# Tuning an antibody Fv against a Desulfosarcina HeH/LEM domain-containing protein

This site on a HeH/LEM domain-containing protein from Desulfosarcina mixes basic residues, aspartates and a small hydrophobic patch. A binder has to cover the patch while repaying each nearby charge for the water it loses.

Target: MDVIVTGKRCIDYNGRIFLPSDRIEEMEDKEALRLIEKGHVKPVETDAGVIAVTPPIDEMKVPELKALMDKLGIAYPADAKKPDLVALVKANTAEPPKE

Starting Fv: VH: EVQLVESGGGLIQPGGSLRLSCAASGLTDDDNLSSWVRQAPGKGLEWVSVIGSGGGTEYADSVKGRFTISRDNSKNTLYLQMNSLRAEDTAVYYCARLDGLPFSWGQGTLVTVSS VL: DIQMTQSPSSLSASVGDRVTITCQASQDIRRVVNWYQQKPGKAPKLLIYDATTLHTGVPSRFSGSGSGTDFTFTISSLQPEDIATYYCQQFRYLPWTFGQGTRLEIK

Modelled complex:
């Protein structure tokens, strides 16, 4: 899995130090998912602009949706409800979710 | 909530060696990285070295080949072995750690290199 | 190596003033900039990381902005306890480099 180091901190992967905004190619999937959960890396977007490791948007809770939208730079009203957040995320992605 | 305590500073002649230690407590992040940063008296900050949790290391060109960064995970301790010391290495040496957020700093230890 | 050019080198202001410090990187560093406060005889203290994000416990009068090469640090209403030297630092490329510092004094 390809990932990008977030601005929070640097990463040591297999004895190599990667800095914020560095791309790490072919990171082991288990390690990538672990670091994504901690917010230390984010997945590289696919050619269609879909985030390959994001859970299905319809299954996300409001706090998770807001965290994703903050990472993606998608603006939303502070009092937005889940249907509105889901609609905004779908409008800003180019590819339908995997079935 | 990370506490960092540096030690091992002192007065040494040019060409001498010193080993600095930084003891850490309150660690909650397995992915931490540790760094040394120095400040010459009345001057700005200069990065020296970094070591990652997986053993990756990087050094500033001014110290490469003379300084060695290491860590002992069983003691939560960071080390800086300084060899072939020069007058321009005179500084307060801070240890800094990434424990969940960018850089927590210790209070520093003074190294004076003078004949 | 990335040079961080910090302006001004020193600044004198009154309590309640808005204070602005700028930092220019010699190359594009995205938004990967930290800001530190250092009081005399003390270690640096992180205030802001990733150009704009306040570190936990930092008062809201501190803020940061910018991306690419031009970055700004602001104190919205200067307080007496803000007397310090302030440093920017790029965290995008090794070697990590700091601005030369801005000494802030109260009139």

All structures and effects on binding here come from computation, not experiment. H: and L: mark the antibody's heavy and light chains, each numbered sequentially; unprefixed residues are the target's. Each candidate modifies the working design, the best so far, and its changes carry forward only where stated.

## Tyrosine in place of H:Gly56, phenylalanine in place of L:Trp96

H:Gly56 hydrogen-bonds to Asp12 through its backbone, and L:Trp96 lies against Cys10 and Leu19. The variant's predicted hold is far weaker. No reliable pose emerges; tyrosine may crowd CDR-H2, or phenylalanine may cover the patch poorly.

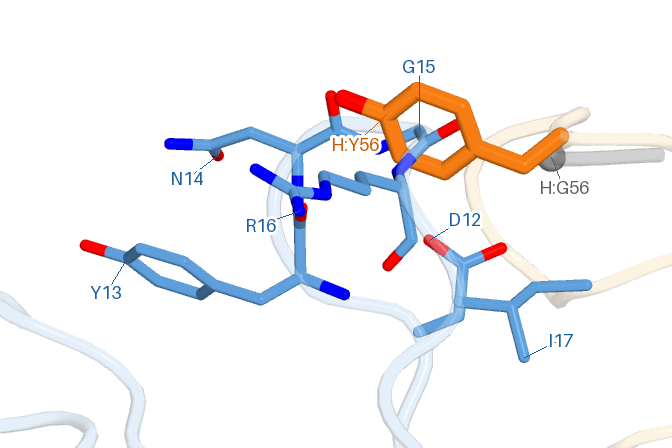
Tyrosine (new, orange) in place of H:Gly56 (old, gray), overlaid on the earlier pose near target Asp12, Arg16 and Ile17 (blue). Each close-up shows one of several predicted models, with close polar atoms joined by dashes; the text counts only contacts that most of the models share.

## Glutamate in place of H:Asn32, tyrosine in place of H:Gly54, alanine in place of H:Pro102

H:Asn32 grazes Arg9, H:Gly54's backbone bonds to Asp12, and H:Pro102 skims Lys8. The changes decrease predicted affinity. The model cannot place this binder confidently, so the cause stays open.

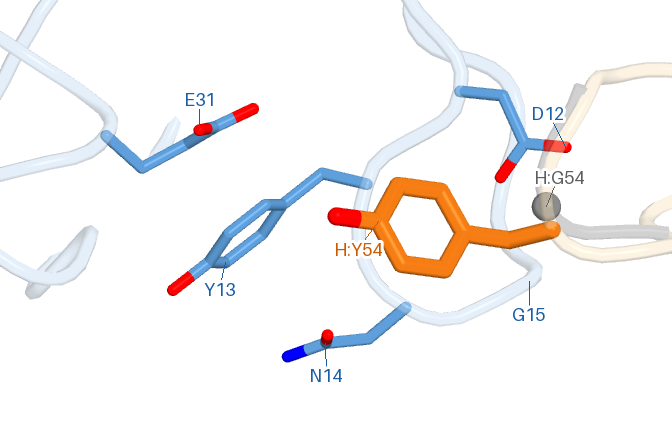
Tyrosine in place of H:Gly54, overlaid on the earlier pose near Asp12, Tyr13 and Asn14.

## Serine in place of H:Gly56, asparagine in place of H:Leu98, glutamate in place of L:Arg30

H:Gly56 offers Asp12 only backbone, H:Leu98 rests on Arg9, and L:Arg30 brushes Ser21. The computed interface is better, and this becomes the working design.

H:Ser56 keeps the backbone bond, adds hydrogen bonds to Asp12 and the Gly15 and Arg16 backbone, and nestles against Arg16 and Ile17. L:Glu30 bonds to Ser21, while H:Asn98 has no stable partner. A small hydroxyl plausibly suits this polar niche, though no change is tested alone.

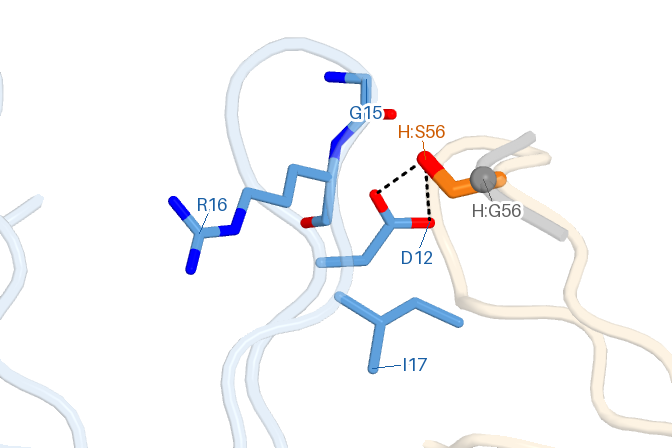
Serine in place of H:Gly56, with Asp12, Gly15, Arg16 and Ile17.

## Glutamine in place of H:Asn32, alanine in place of H:Gly55, isoleucine in place of L:Arg92

H:Asn32 grazes Arg9 and H:Gly55's backbone bonds to Asp12, while L:Arg92 leans on Ser21 and salt-bridges Asp22. The complex is expected to form less readily.

The binder docks differently: H:Gln32 brushes Arg16, H:Ala55 brushes Asp22, and L:Ile92 meets Arg9 and the Cys10 backbone. Losing the Asp12 and Asp22 anchors may explain the drop.

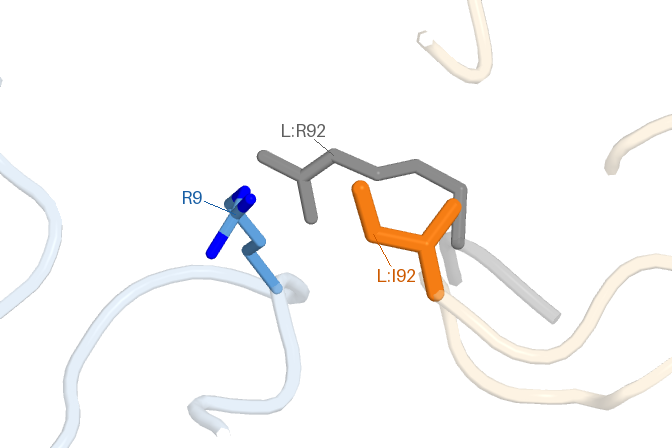
Isoleucine in place of L:Arg92 near Arg9, with the old binder overlaid on the new pose.

## Leucine in place of H:Gly54, aspartate in place of H:Gly100

H:Gly54's backbone bonds to Asp12; H:Gly100, in CDR-H3, skims Lys8 and Arg9. This candidate likely ranks above the working design as a binder, and replaces it.

H:Leu54 keeps the bond and also packs against Asp12. H:Asp100 only grazes Arg9, but neighboring H:Asp99 gains a backbone hydrogen bond to it. Extra packing and negative charge near the arginine could both help.

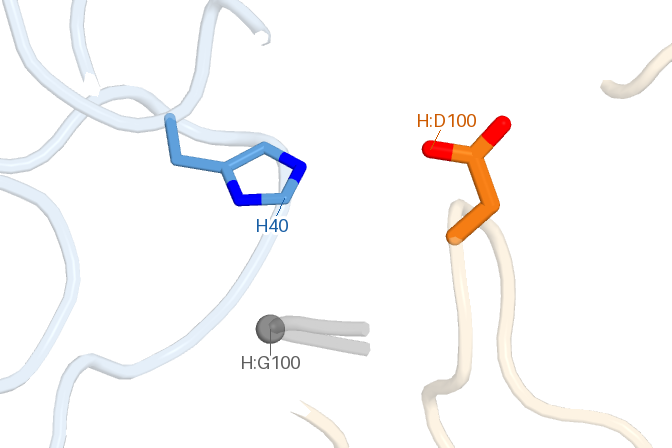
Aspartate in place of H:Gly100 near His40, with the old binder overlaid on the new pose.

## Asparagine in place of H:Asp30, leucine in place of H:Asp31, lysine in place of L:Tyr49

H:Asp30 sits near like-charged Glu95. H:Asp31 salt-bridges Arg34 and Lys38 and bonds to Arg9 through its backbone, while framework L:Tyr49 skims Gly7 and Lys8. The predicted verdict is an impaired binder.

The pose changes, and none of the new residues holds a contact. Losing H:Asp31's salt bridges probably outweighs any relief from repulsion.

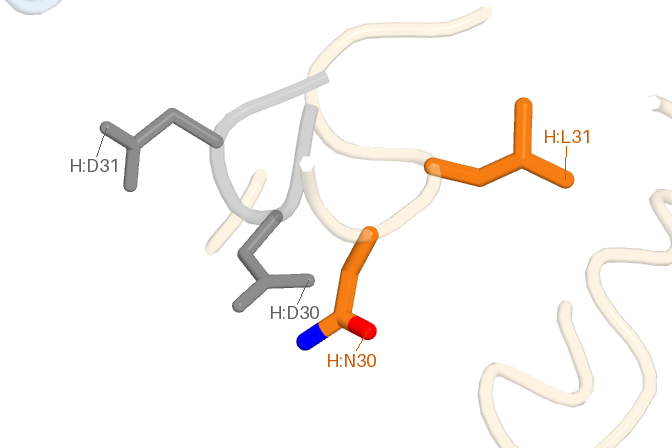
Asparagine in place of H:Asp30 and leucine in place of H:Asp31, with the old binder overlaid on the new pose and no target residue close enough to draw.

## Glycine in place of H:Ser56 and H:Asp100, arginine in place of L:Glu30

These reversions affect serine's network around Asp12, aspartate's light touch on Arg9, and glutamate's bond to Ser21. The modelled hold is far weaker.

H:Gly56 retains only its backbone bond, H:Gly100 grazes Arg9, and L:Arg30 merely rests on Ser21. H:Asp99 loses its bond to Arg9, although L:Phe91 gains packing there. The lost hydrogen bonds seem to matter collectively.

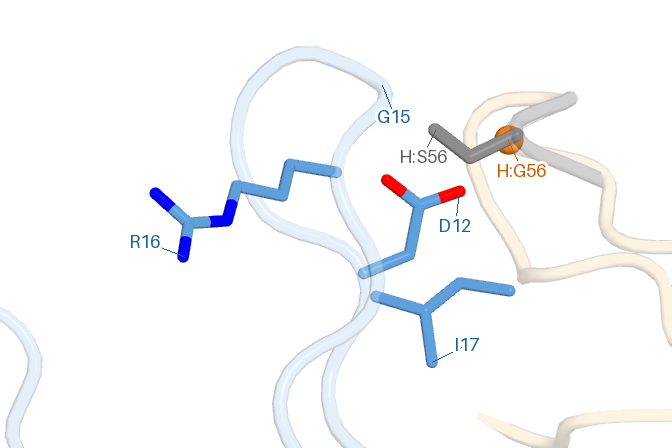
Glycine in place of H:Ser56, with Asp12, Gly15, Arg16 and Ile17.

## Leucine in place of H:Thr57, isoleucine in place of L:Tyr49

H:Thr57 has no lasting target contact, and L:Tyr49 skims Gly7 and Lys8. Computed affinity decreases. Neither replacement engages the target, and H:Asn98 loses packing it had acquired against Arg9. The effect may be indirect; the contacts explain little.

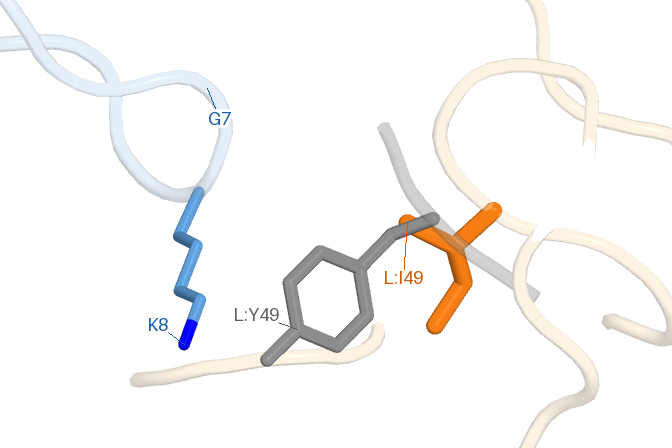
Isoleucine in place of L:Tyr49, with Gly7 and Lys8.

## Serine in place of H:Asp31, tryptophan in place of L:Tyr49, lysine in place of L:Arg92

H:Asp31 pairs with Arg34 and Lys38, L:Tyr49 borders Gly7 and Lys8, and L:Arg92 pairs with Asp22. The predicted interface is far worse, with no dependable pose. Serine lacks the charge and lysine lacks arginine's forked head, so both pairings may suffer.

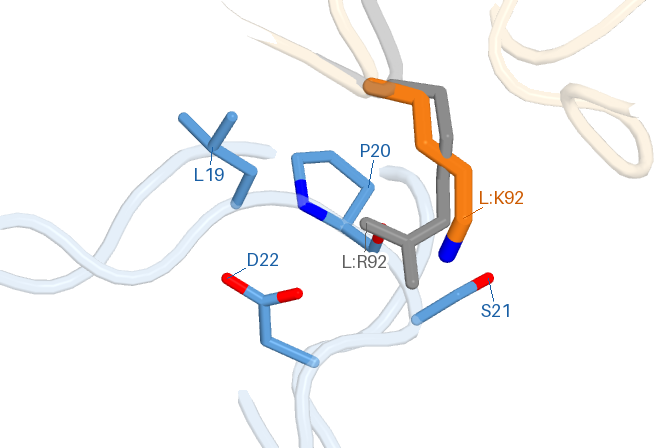
Lysine in place of L:Arg92, overlaid on the earlier pose near Ser21 and Asp22.

## Leucine in place of H:Asp30, isoleucine in place of H:Glu58, tryptophan in place of H:Asp100

H:Asp30 lies near Glu95, H:Glu58 brushes Ile17, and H:Asp100 grazes Arg9. The complex is expected to form far less readily. Its geometry is uncertain, but trading acids for greasy side chains plausibly suits this largely basic site poorly.

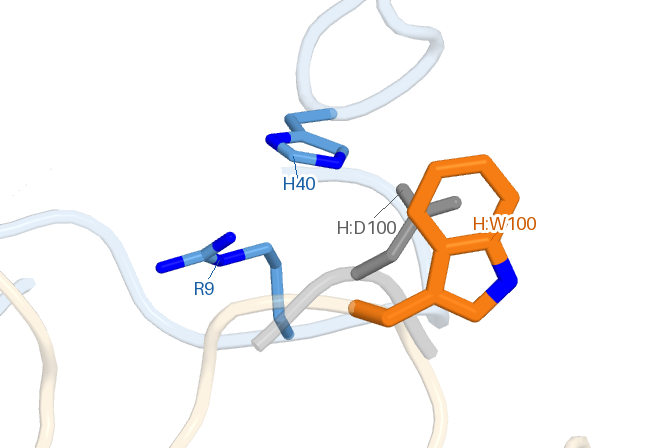
Tryptophan in place of H:Asp100, overlaid on the earlier pose near Arg9 and His40.

## Asparagine in place of H:Gly52, glycine in place of H:Ser56, valine in place of H:Asp100

H:Gly52 skims Asp12 and Ile17, H:Ser56 bonds to Asp12, Gly15 and Arg16, and H:Asp100 grazes Arg9. This binder likely ranks far below the working design. No trustworthy pose results; removing the hydroxyl and the acid again is a reasonable suspect, as is crowding by asparagine.

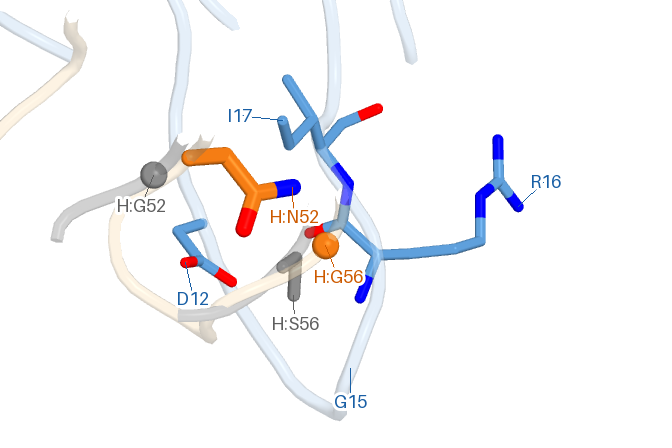
Glycine in place of H:Ser56 and asparagine in place of H:Gly52, overlaid on the earlier pose near Asp12 and Ile17.

## Asparagine in place of H:Asp29, isoleucine in place of L:Val32, glycine in place of L:Arg92

H:Asp29 salt-bridges Arg9 and Lys38, L:Val32 rests on Pro20, and L:Arg92 pairs with Asp22. The computed verdict is a greatly impaired binder.

In a different pose, H:Asn29 finds no partner, L:Ile32 brushes Arg9 and Cys10, and L:Gly92's backbone bonds to both. The missing salt bridges probably helped set the orientation.

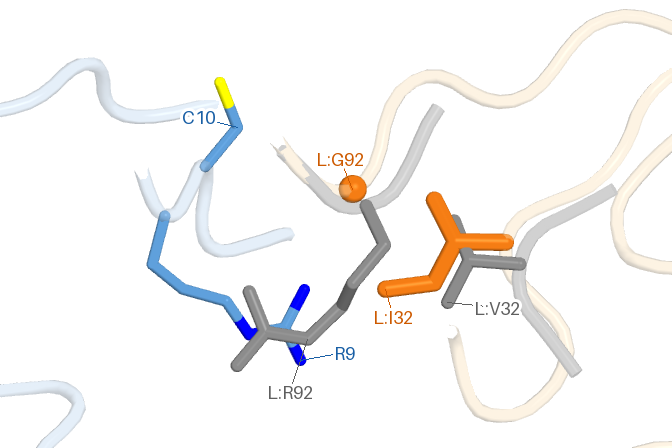
Glycine in place of L:Arg92 and isoleucine in place of L:Val32 near Arg9 and Cys10, with the old binder overlaid on the new pose.

## Aspartate in place of H:Asn32, glutamate in place of H:Asp99, phenylalanine in place of L:Leu94

H:Asn32 grazes Arg9, H:Asp99's backbone bonds to it, and L:Leu94 lies on Leu19. The predicted hold is stronger, making this the working design.

H:Asp32 and H:Asp100 now both salt-bridge Arg9, though H:Glu99 only brushes it and H:Asp31 loses its backbone bond there. L:Phe94 spans Ile17 and Leu19. Better charge pairing and wider hydrophobic cover may both contribute.

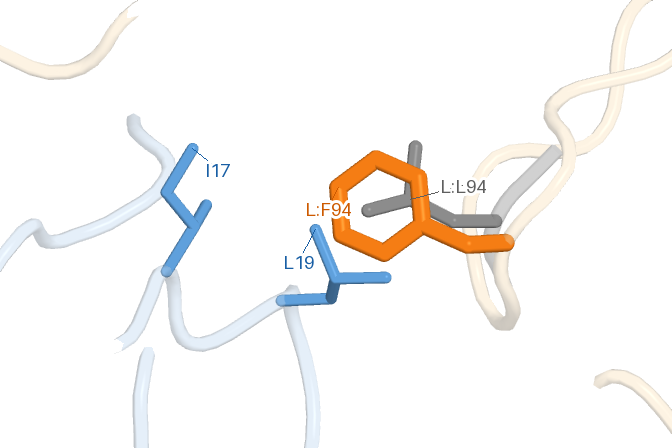
Phenylalanine in place of L:Leu94, with Ile17 and Leu19.

## Glutamine in place of H:Asp32, proline in place of H:Ile51, histidine in place of H:Ser53

H:Asp32 pairs with Arg9, H:Ile51 skims Ile17, and H:Ser53's backbone bonds to Asp12. Modelled affinity falls sharply, and the pose is unresolved. Glutamine cannot form the salt bridge, and proline may distort the strand entering CDR-H2.

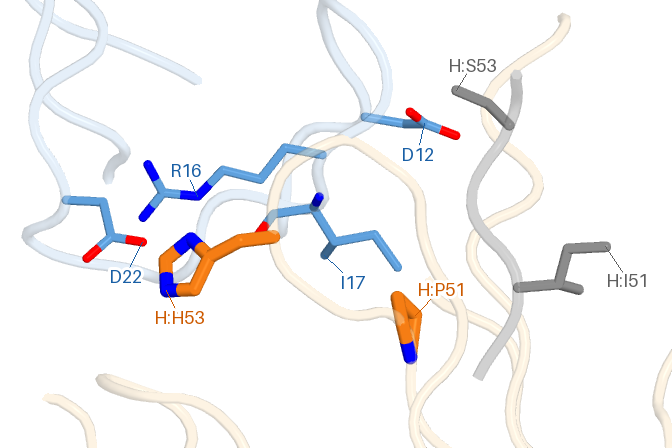
Histidine in place of H:Ser53 and proline in place of H:Ile51, overlaid on the earlier pose near Asp12 and Ile17.

## Glutamine in place of L:Asp50, tyrosine in place of L:Phe94

L:Asp50 brushes Gly7, and L:Phe94 covers Ile17 and Leu19. The computed interface is far worse.

The binder shifts: L:Gln50 meets Leu19, while L:Tyr94 bonds to Asp12 and rests against it and Gly15. H:Asp31 reaches His40 and L:Glu30 pairs with Arg16, but H:Ser53 and H:Leu54 lose Asp12. Tyrosine's hydroxyl may compete with CDR-H2 for that aspartate.

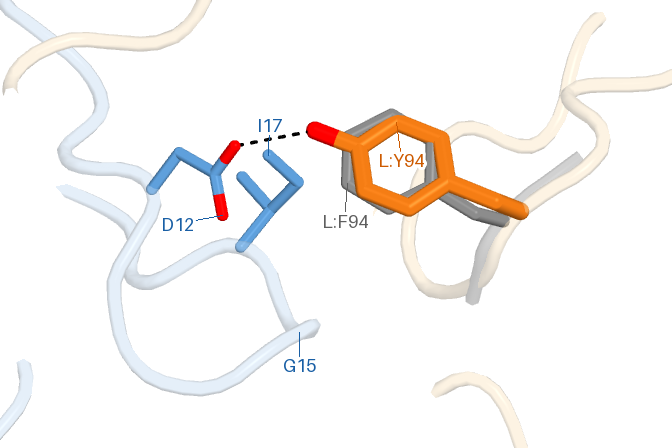
Tyrosine in place of L:Phe94 near Asp12, Gly15 and Ile17, with the old binder overlaid on the new pose.

## Arginine in place of H:Glu58, asparagine in place of H:Asp100, alanine in place of L:Phe94

H:Glu58 brushes Ile17, H:Asp100 salt-bridges Arg9, and L:Phe94 covers Ile17 and Leu19. The complex is predicted to form far less readily. With no credible pose, I can only infer that losing both charge pairing and hydrophobic cover hurts.

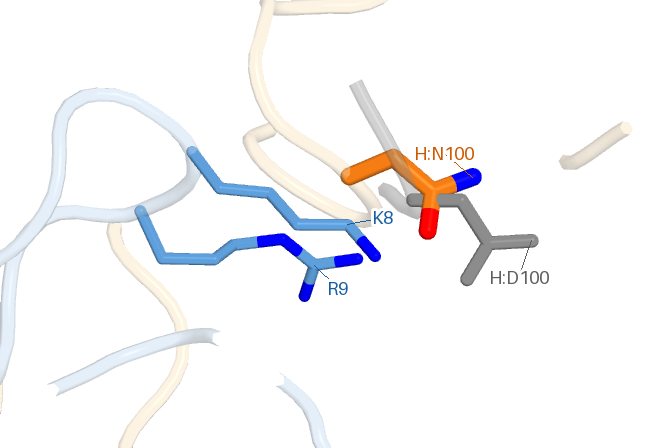
Asparagine in place of H:Asp100, overlaid on the earlier pose near Lys8 and Arg9.

## What this target wants

The best design carries H:Asp32, H:Leu54, H:Ser56, H:Asn98, H:Glu99, H:Asp100, L:Glu30 and L:Phe94. It is predicted to bind far better than the start, with a moderately confident interface.

Final Fv: VH: EVQLVESGGGLIQPGGSLRLSCAASGLTDDDDLSSWVRQAPGKGLEWVSVIGSLGSTEYADSVKGRFTISRDNSKNTLYLQMNSLRAEDTAVYYCARNEDLPFSWGQGTLVTVSS VL: DIQMTQSPSSLSASVGDRVTITCQASQDIERVVNWYQQKPGKAPKLLIYDATTLHTGVPSRFSGSGSGTDFTFTISSLQPEDIATYYCQQFRYFPWTFGQGTRLEIK

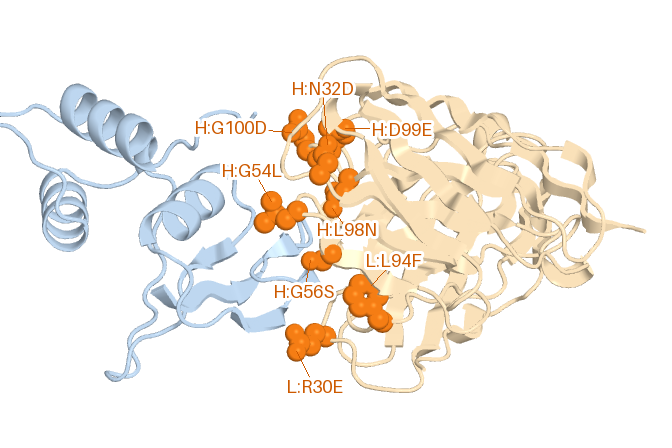
The final complex, target pale blue and binder pale orange, with side chains differing from the start as orange spheres.

The predictions favor aspartates facing the basic cluster: H:Asp29, H:Asp32 and H:Asp100 at Arg9, which H:Asn98 now hydrogen-bonds too, H:Asp31 at Arg34, and both H:Asp29 and H:Asp31 at Lys38. Around Asp12, they favor backbone bonds from H:Ser53 through H:Ser56, with leucine's packing at H:54 and a small hydroxyl at H:56.

The patch of Cys10, Ile17, Leu19 and Pro20 suits hydrophobic cover from H:Leu33, L:Val32, L:Phe91, L:Phe94 and L:Trp96. At its edge, L:Glu30 bonds to Ser21 and L:Arg92 pairs with Asp22.

Since changes always come in groups, single-residue lessons remain inferences. Still, the predictions argue against neutralizing the salt-bridging aspartates, replacing L:Arg92 or L:Tyr49, putting tyrosine at H:54 or H:56, and making L:Phe94 smaller or more polar.